# Reading a nanobody interface on a DUF4911 domain, one replacement at a time

The surface covered here belongs to a DUF4911 domain-containing protein from Desulfitibacter; the sequence shown may be one domain of it. One side of the patch is helical, with T54, L57, E58, L60 and Q61. A loop of R65, E66 and V67 leads into a strand running from K68 through V69, I70 and D71 to I72. The surface is therefore mixed: aliphatic side chains (L57, L60, V67, V69, I70, I72) sit among charged and polar ones (E58, Q61, E66, K68).

Target: MNFDKEISILVKVATSEIDFLNKILEGYEGTALVTTENPQEGLVRLYTALSMKTMLLELLQKLPREVKVIDITE

The binder is a nanobody, numbered sequentially along the chain.

Starting binder: QVQLVESGGGLVQAGGSLRLSCAASGFTGSIGAMGWYRQAPGKEREFVAAINSYVDITYYADSVKGRFTISRDNAKNTVYLQMNSLKPEDTAVYYCAVTESISPLRSEYYKYWGQGTQVTVSS

Predicted structure:
Amino acid sequence: MNFDKEISILVKVATSEIDFLNKILEGYEGTALVTTENPQEGLVRLYTALSMKTMLLELLQKLPREVKVIDITE
Amino acid sequence: QVQLVESGGGLVQAGGSLRLSCAASGFTGSIGAMGWYRQAPGKEREFVAAINSYVDITYYADSVKGRFTISRDNAKNTVYLQMNSLKPEDTAVYYCAVTESISPLRSEYYKYWGQGTQVTVSS
């Protein structure tokens, strides 16, 4: 039974960087489920556990690409 | 009409302290990070300190580590720079900057800049 609350983080990246973001996050198995919500706007939603929020945000800030956090739904 | 309003600058003797504030308003998107840069006469603008909006990670230029402390109040979209043990070399115009990016160390990501506040440290 998983008691950790699911959250989502909506991010915006350049549309050319969506595949890069998906591939990077796939390399960190179990950290997040990645869904491209609006590819024309560069909007990608990351689903993760609340306990993983800080680690995921730290990963995003270290990427060699500009990532904007649009919304965090807890 | 994003606005950044710096305050807290002034004249102070070496060894003294100042606290700078920067209030951000008019943002329709999220603030990813806030930071301080400074520019002395005849020099290029240089990084001083930055803070991420989403995690409590702070960054400092080596020249200010241990003397300056950056902090934020997310409810007010305000960032502060506490400057202790001031030196004449700290004399500069201090600029507040805001980026929508989560990455606080890339100056090219900072799209919004204040007008600056003068800090003068006399010997």

In the starting model, CDR2 lies over the helix and reaches the strand through Y54. CDR3 spans the helix, loop and strand: E100 forms a salt bridge with K68, I102 sits among L57, L60, Q61, V67 and V69, and Y109 meets E66. CDR1 contributes S30, near V69.

Nothing here was measured in a laboratory: the structures are computed, and each effect is called from how a structure prediction model scores the interface. "The template" means the best-ranked design so far, and each variant is compared with it.

## Y59G/S101Y/S103R

This variant changes one CDR2 position, Y59, and two CDR3 positions, S101 and S103. It ranks far worse, and the template stays as it was. In the template, Y59 hydrogen-bonds to target Q61, S101 rests against E66, and the S103 side chain hydrogen-bonds to the backbone of Q61. The model no longer places the variant reliably, so its new contacts cannot be read. Glycine has no side chain with which to replace the Y59 hydrogen bond, which may contribute, but the three effects cannot be separated.

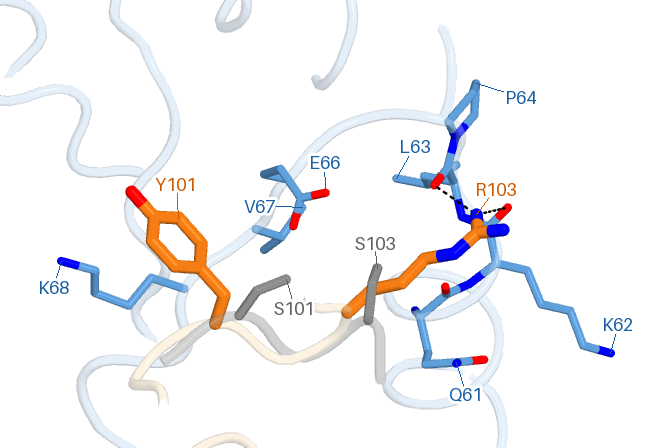
Close-up of S103R and S101Y near target residues Q61, E66, V67 and K68, with the old side chains gray, the new ones orange and the target's residues blue. The close-ups each come from a single predicted structure, whose polar contacts are dashed; the text counts only contacts that most of the models share.

## I102T

Here a single CDR3 residue, I102, becomes threonine. The variant is computed to be strongly unfavorable, and I102 is kept. The isoleucine touches L57, L60, Q61, V67 and V69 on the target, while its backbone pairs with the backbone of V67. With threonine, the model loses confidence in the whole arrangement. A likely reason is that threonine is smaller and more polar, a poor substitute among so many aliphatic neighbors.

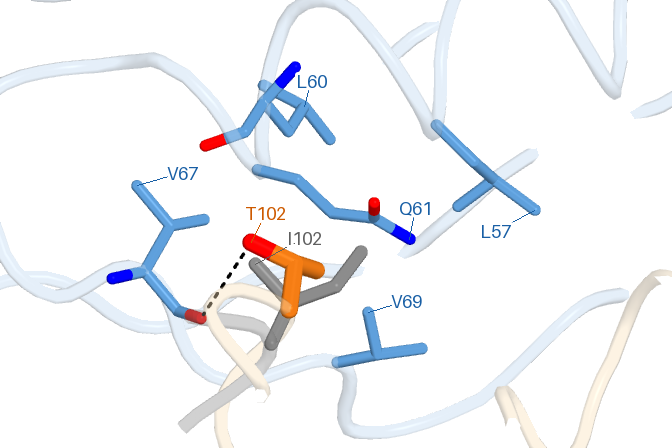
Close-up of I102T with target residues L57, L60, Q61, V67 and V69.

## S101K/I102S

Two neighboring CDR3 residues change together: S101 to lysine and I102 to serine. Against the template, the pair falls far behind and is not carried forward. S101 had rested against E66, and I102 had occupied the aliphatic cluster around L57, L60, V67 and V69. The variant has no dependable modelled placement, so whether K101 reaches E66 is unknown. Loss of the large apolar side chain at 102 is a reasonable suspect, though this pair alone cannot isolate it.

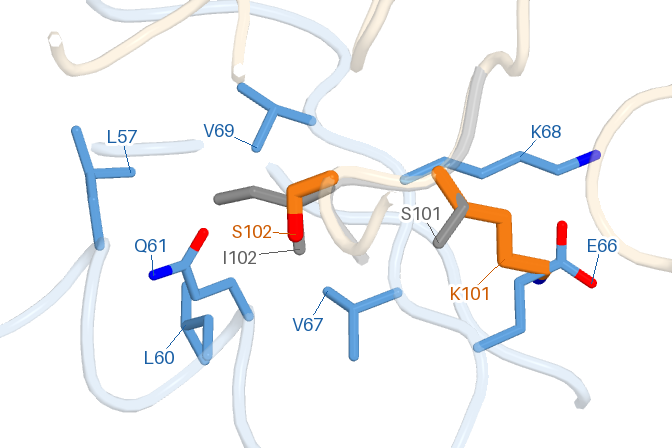
Close-up of I102S and S101K, the variant laid onto the earlier design's pose, with target residues L57, L60, Q61, E66, V67, K68 and V69.

## V55L

In CDR2, V55 becomes leucine, one carbon longer. This variant ranks better and becomes the new template. V55 had touched T54 and L57 on the target's helix; L55 keeps both and also meets E58. Nearby, I57 gives up its own contact with E58. The gain probably reflects the larger apolar surface that leucine offers to L57.

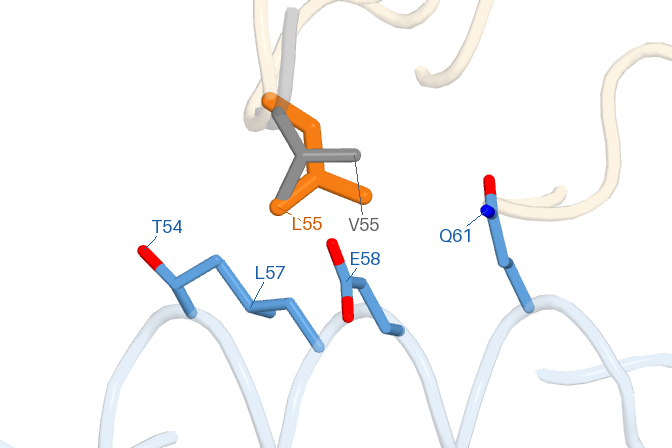
Close-up of V55L with target residues T54, L57, E58 and Q61.

## Y54R

The next replacement puts arginine at Y54, the CDR2 residue facing the target's strand. It ranks far worse, leaving the V55L design as the template. There, Y54 lies against V69 and I72, and its side chain hydrogen-bonds to the backbone of V69. The arginine variant has no trustworthy pose from which to read replacement contacts. A positive charge is probably ill suited to a place lined by V69 and I72.

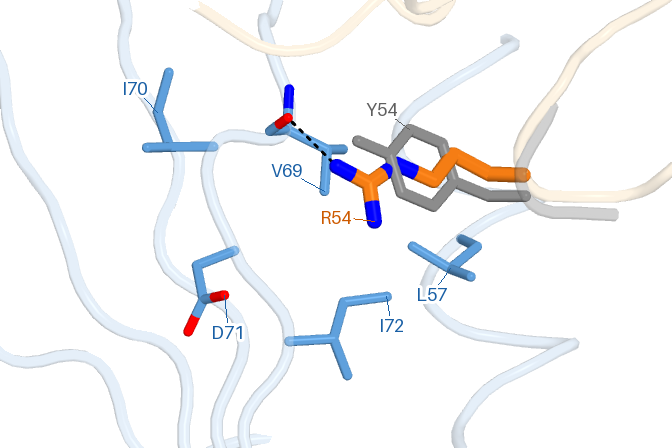
Close-up of Y54R with target residues L57, V69, I70, D71 and I72.

## I57T

Also in CDR2, I57 becomes threonine, exchanging an aliphatic side chain for a smaller, polar one. The variant is computed to be favorable, and T57 is carried forward. Contact is marginal on both sides of the change: I57 only grazes E58, and T57 only grazes Q61. Threonine's polarity may suit these polar neighbors better, but such faint contacts do not really explain the improvement.

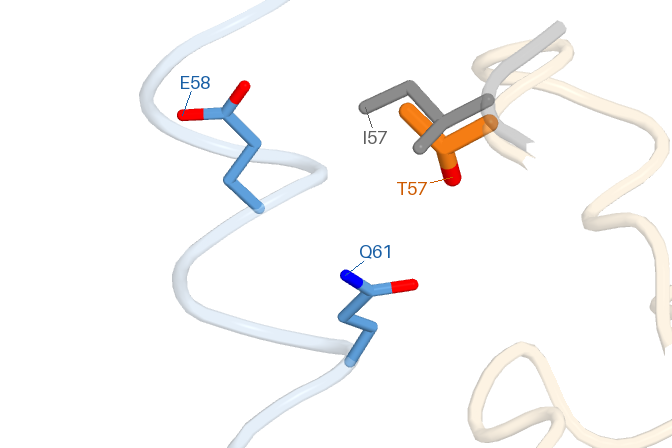
Close-up of I57T with target residues E58 and Q61.

## S30L/Y54F

This variant joins a CDR1 replacement, S30 to leucine, with a CDR2 replacement, Y54 to phenylalanine. Together they rank better, and both enter the template. S30 had made only fleeting contact with V69 and I70, whereas L30 settles against I70. F54 keeps the tyrosine's contacts with V69 and I72 while giving up its hydroxyl. More apolar surface beside an aliphatic strand is a plausible reason, but the result belongs to the pair, not to either replacement alone.

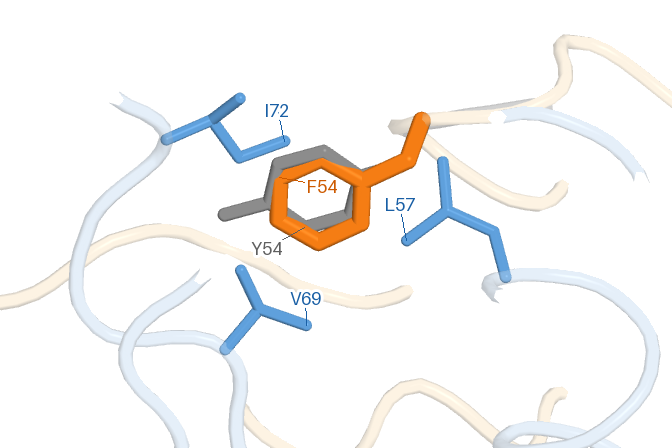
Close-up of Y54F with target residues L57, V69 and I72.

## A33G/S103N/S107E

Three positions change: A33 in CDR1, and S103 and S107 in CDR3. The combination ranks better, and all three replacements are carried forward. Neither residue 33 nor residue 107 has a lasting target contact, before or after. At 103, asparagine retains the side-chain hydrogen bond to the backbone of Q61 and also lies against Q61 itself. That larger polar side chain offers the only visible explanation, yet the contributions of G33 and E107 remain unknown.

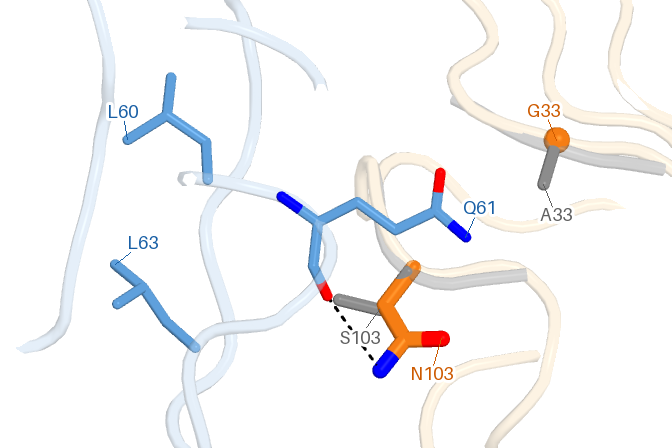
Close-up of S103N and A33G with target residues L60, Q61 and L63.

## L55F

The CDR2 leucine over the helix is replaced by phenylalanine. This ranks worse than the template, so L55 stays. The new ring touches the same target residues as the leucine did: T54, L57 and E58. The differences appear in CDR3, where N103 loses both its hydrogen bond to the Q61 backbone and its packing there, and P104 also comes away from Q61. The bulkier aromatic side chain may be crowding its surroundings.

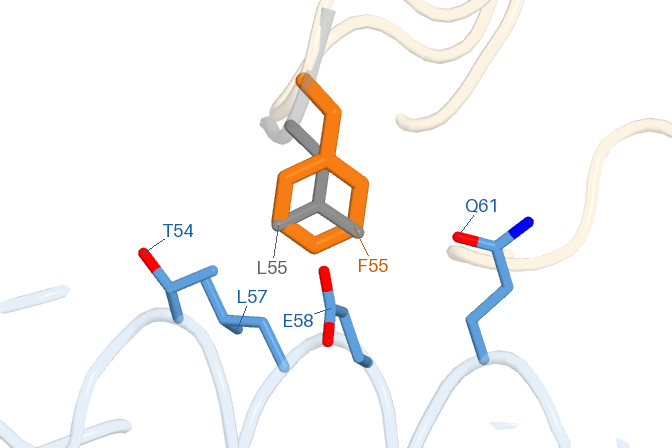
Close-up of L55F with target residues T54, L57, E58 and Q61.

## I102F/Y109M

Two CDR3 residues change: I102 to phenylalanine and Y109 to methionine. The variant ranks far worse and is set aside. In the template, I102 lies among L57, L60, Q61, V67 and V69, while Y109 rests on E66 and hydrogen-bonds to its backbone through the side chain. No reliable placement emerges for the variant. Methionine cannot supply tyrosine's hydroxyl, and phenylalanine is bulkier than isoleucine; either could matter, and this pairing does not say which.

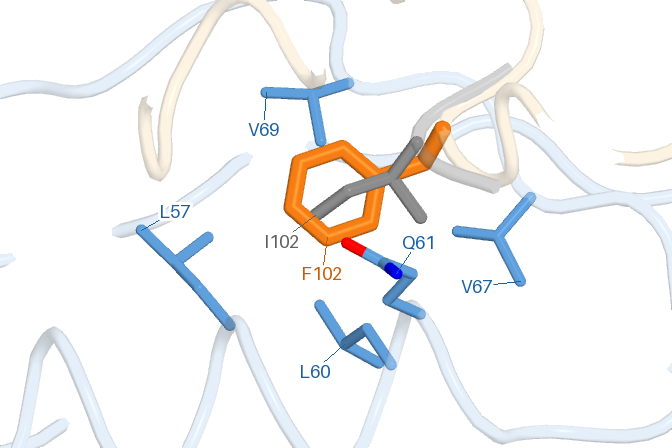
Close-up of I102F with target residues L57, L60, Q61, V67 and V69.

## F54Y/N103S

This variant returns two positions to their starting residues: F54 to tyrosine and N103 to serine. It is computed to be unfavorable, and the template is unchanged. Y54 keeps V69 and I72 and adds a hydrogen bond to the V69 backbone. S103 still hydrogen-bonds to the Q61 backbone but no longer lies against that residue, while S101 gains a hydrogen bond to the V67 backbone. By hydrogen bonds alone the variant looks richer, so the contacts do not account for its lower rank; the smaller side chain at 103 may contribute.

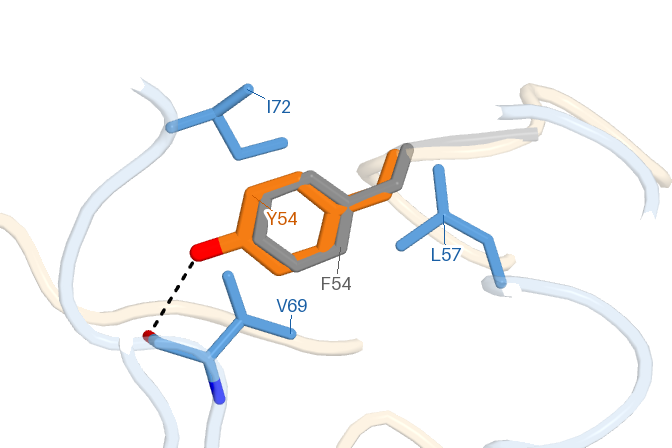
Close-up of F54Y with target residues L57, V69 and I72.

## I102H

Histidine now takes the place of I102 in CDR3. The variant ranks worse, though its pose remains readable, and isoleucine is kept. H102 still touches L57, L60, Q61 and V69, preserves the backbone pairing with V67, and adds a side-chain hydrogen bond to the L57 backbone. It loses its packing against V67, and Y109 drops its hydrogen bond to the E66 backbone. Histidine's greater polarity probably makes it a weaker match for this aliphatic setting, even with an added hydrogen bond.

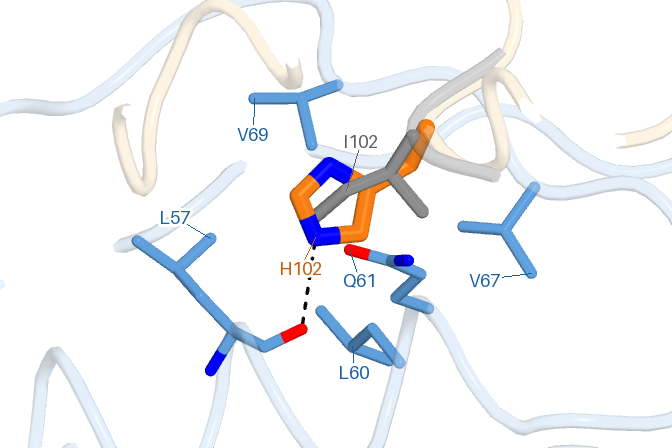
Close-up of I102H with target residues L57, L60, Q61, V67 and V69.

## L30V/F54I/Y109A

One residue changes in each binding loop: L30 to valine, F54 to isoleucine and Y109 to alanine. The trio ranks worse, and none of it is carried forward. V30 merely brushes V69 and I70, where L30 had rested firmly on I70. I54 keeps V69 but leaves I72. A109 has only slight contact with E66 and no longer makes the hydrogen bond to its backbone. All three side chains are smaller, so reduced contact is a fair inference, without a way to divide the blame.

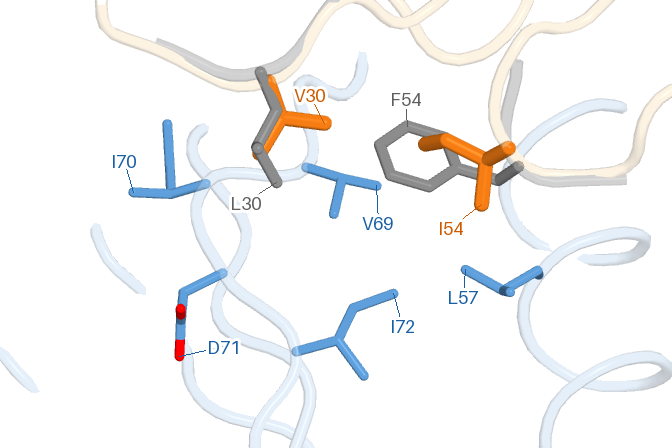
Close-up of F54I and L30V with target residues L57, V69, I70, D71 and I72.

## L55P

Proline replaces L55 in CDR2. The variant is computed to be far less favorable than the template, which keeps its leucine. P55 holds on to E58 but loses T54 and L57. The disturbance spreads: F54 moves from V69 to L57, and the hydrogen bonds from N52 to Q61 and from N103 to the Q61 backbone disappear. A new hydrogen bond from the I102 backbone to Q61 does not offset this in the ranking. Proline's smaller, more rigid side chain is a likely cause.

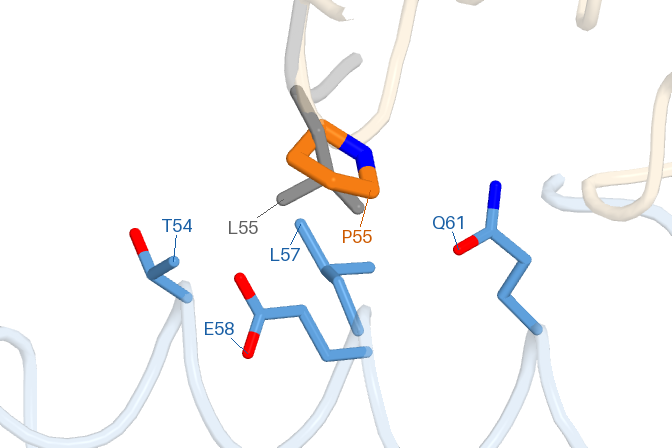
Close-up of L55P with target residues T54, L57, E58 and Q61.

## F54I

This time isoleucine is placed at position 54 by itself. It ranks about the same as the template, which therefore keeps F54. I54 stays on V69, gives up I72 and picks up L57. One apolar contact seems to stand in for another, which would fit the level result. In the earlier trio containing F54I, then, the drop more likely stems from L30V, Y109A or the combination.

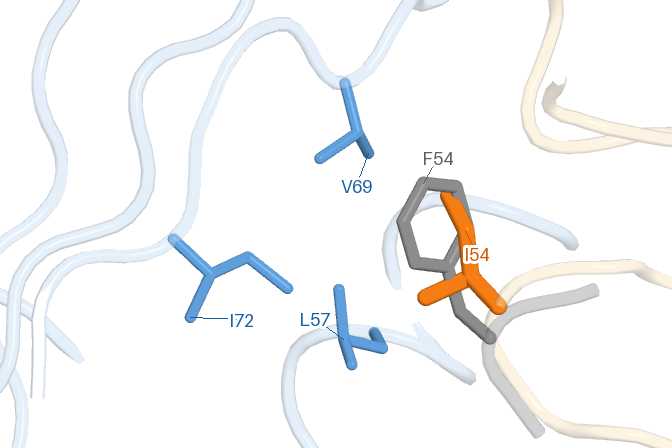
Close-up of F54I with target residues L57, V69 and I72.

## P104Q

In CDR3, P104 becomes glutamine, a longer and polar side chain. The variant ranks far worse, and proline stays. P104 had rested against Q61; Q104 instead hydrogen-bonds to the P64 backbone and touches E66. Elsewhere, I102 leaves Q61, and N103 and Y109 lose their hydrogen bonds to the backbones of Q61 and E66. There are gains too: L30 reaches D71, L55 reaches Q61, and T57 hydrogen-bonds to Q61. Glutamine's preference for polar partners may draw this stretch away from its former contacts.

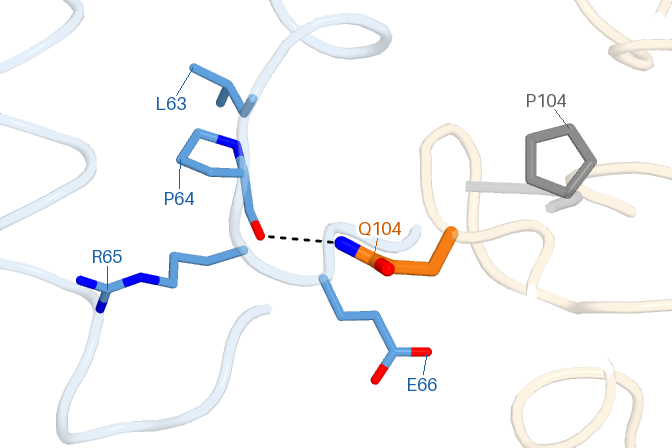
Close-up of P104Q, the old binder laid onto the new pose, with target residues L63, P64, R65 and E66.

## F54M

Methionine, flexible and apolar, replaces F54 in CDR2. The effect is neutral: the variant ranks level with the template, which is retained. M54 keeps V69, exchanges I72 for L57, and is accompanied by a new contact between L30 and D71. As with isoleucine, an apolar side chain still covers this area, which may be why little changes.

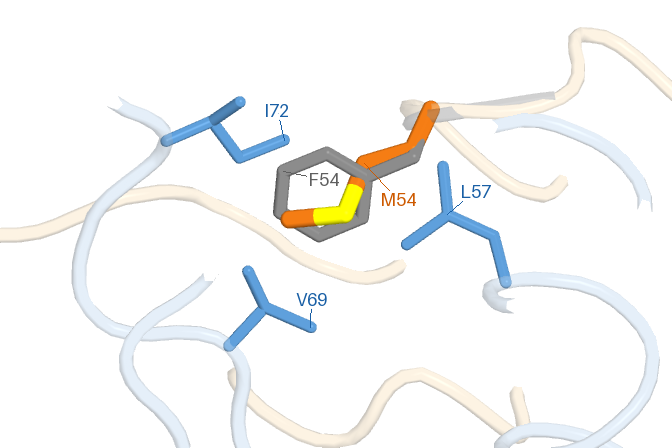
Close-up of F54M with target residues L57, V69 and I72.

## Y59F/Y109V

Two tyrosines lose their hydroxyls here: Y59 in CDR2 becomes phenylalanine, and Y109 in CDR3 becomes valine. The pair ranks worse, so both tyrosines remain. F59 is left with only a glancing contact with Q61 in place of a hydrogen bond. V109 still lies against E66 but cannot hydrogen-bond to its backbone, and P104 separates from Q61. Loss of the two hydrogen bonds is the simplest reading, although their separate weights are unknown.

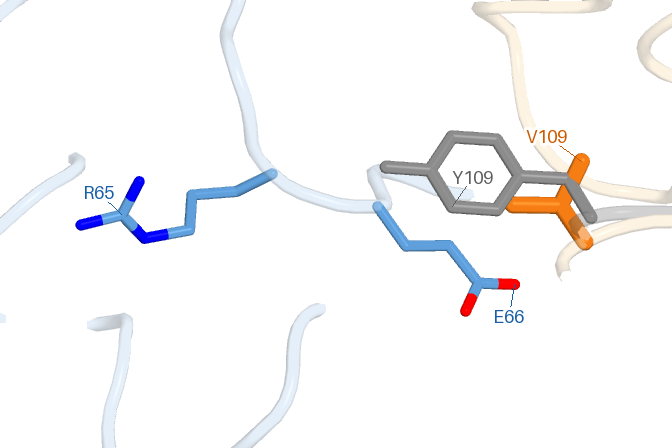
Close-up of Y109V with target residues R65 and E66.

## S101A

Alanine replaces S101 in CDR3, removing a hydroxyl. The variant ranks about the same, and the template keeps its serine. S101 rests on E66; A101 makes only light contact with E66, V67 and K68. The hydroxyl makes no listed hydrogen bond in the template, which would fit the lack of change.

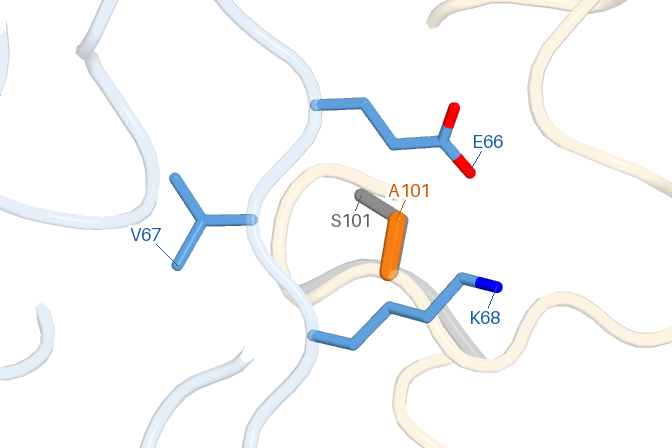
Close-up of S101A with target residues E66, V67 and K68.

## The best-ranked design

The best design overall is the template established by A33G/S103N/S107E. It also carries V55L, I57T, S30L and Y54F, and it ranks far better than the starting binder. Its modelled interface is confident, but whether it binds is unknown.

Best-ranked binder: QVQLVESGGGLVQAGGSLRLSCAASGFTGLIGGMGWYRQAPGKEREFVAAINSFLDTTYYADSVKGRFTISRDNAKNTVYLQMNSLKPEDTAVYYCAVTESINPLREEYYKYWGQGTQVTVSS

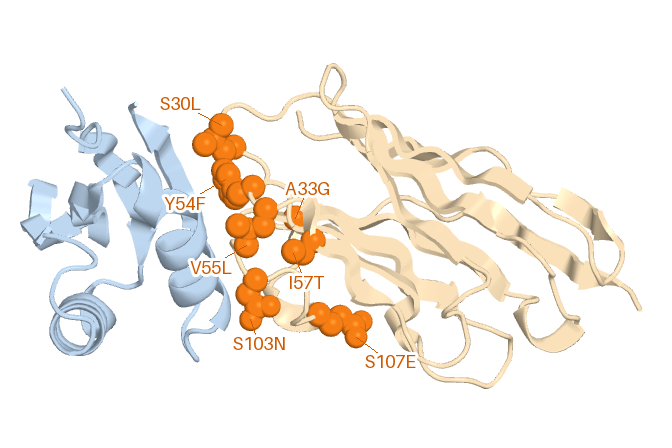
The whole final complex, with the target pale blue, the binder pale orange and the side chains that differ from the start shown as orange spheres.

## What this target wants from a binder

The predictions favor an apolar anchor at 102, set among L57, L60, V67 and V69. Isoleucine is the best choice tried. Threonine alone costs the pose and histidine alone ranks worse; serine and phenylalanine also fail, but only in company with other replacements.

Over the helix, position 55 favors leucine: valine ranks lower, phenylalanine is worse, and proline is far worse. Facing the strand, position 54 accepts phenylalanine, isoleucine or methionine about equally, while arginine should be avoided. Tyrosine there was tested against phenylalanine only alongside other changes, so its standing is uncertain. Leucine at 30 looks helpful beside I70, with the same reservation.

Around Q61 and E66, the needs are more polar. Tyrosines at 59 and 109 are worth keeping for their hydrogen bonds, though every replacement there came in a combination. Asparagine at 103 is promising but not isolated. Proline at 104 is favored over glutamine, threonine at 57 over isoleucine, and position 101 tolerates serine or alanine. The E100 salt bridge with K68 and the N52 hydrogen bond to Q61 persist in the best design, but neither residue was itself replaced, so their importance is only presumed.

In short, the predictions favor well-fitted apolar side chains against the aliphatic helix and strand residues, and hydrogen-bonding side chains around Q61 and E66. They disfavor charge at 54, polarity at 102, and proline at 55.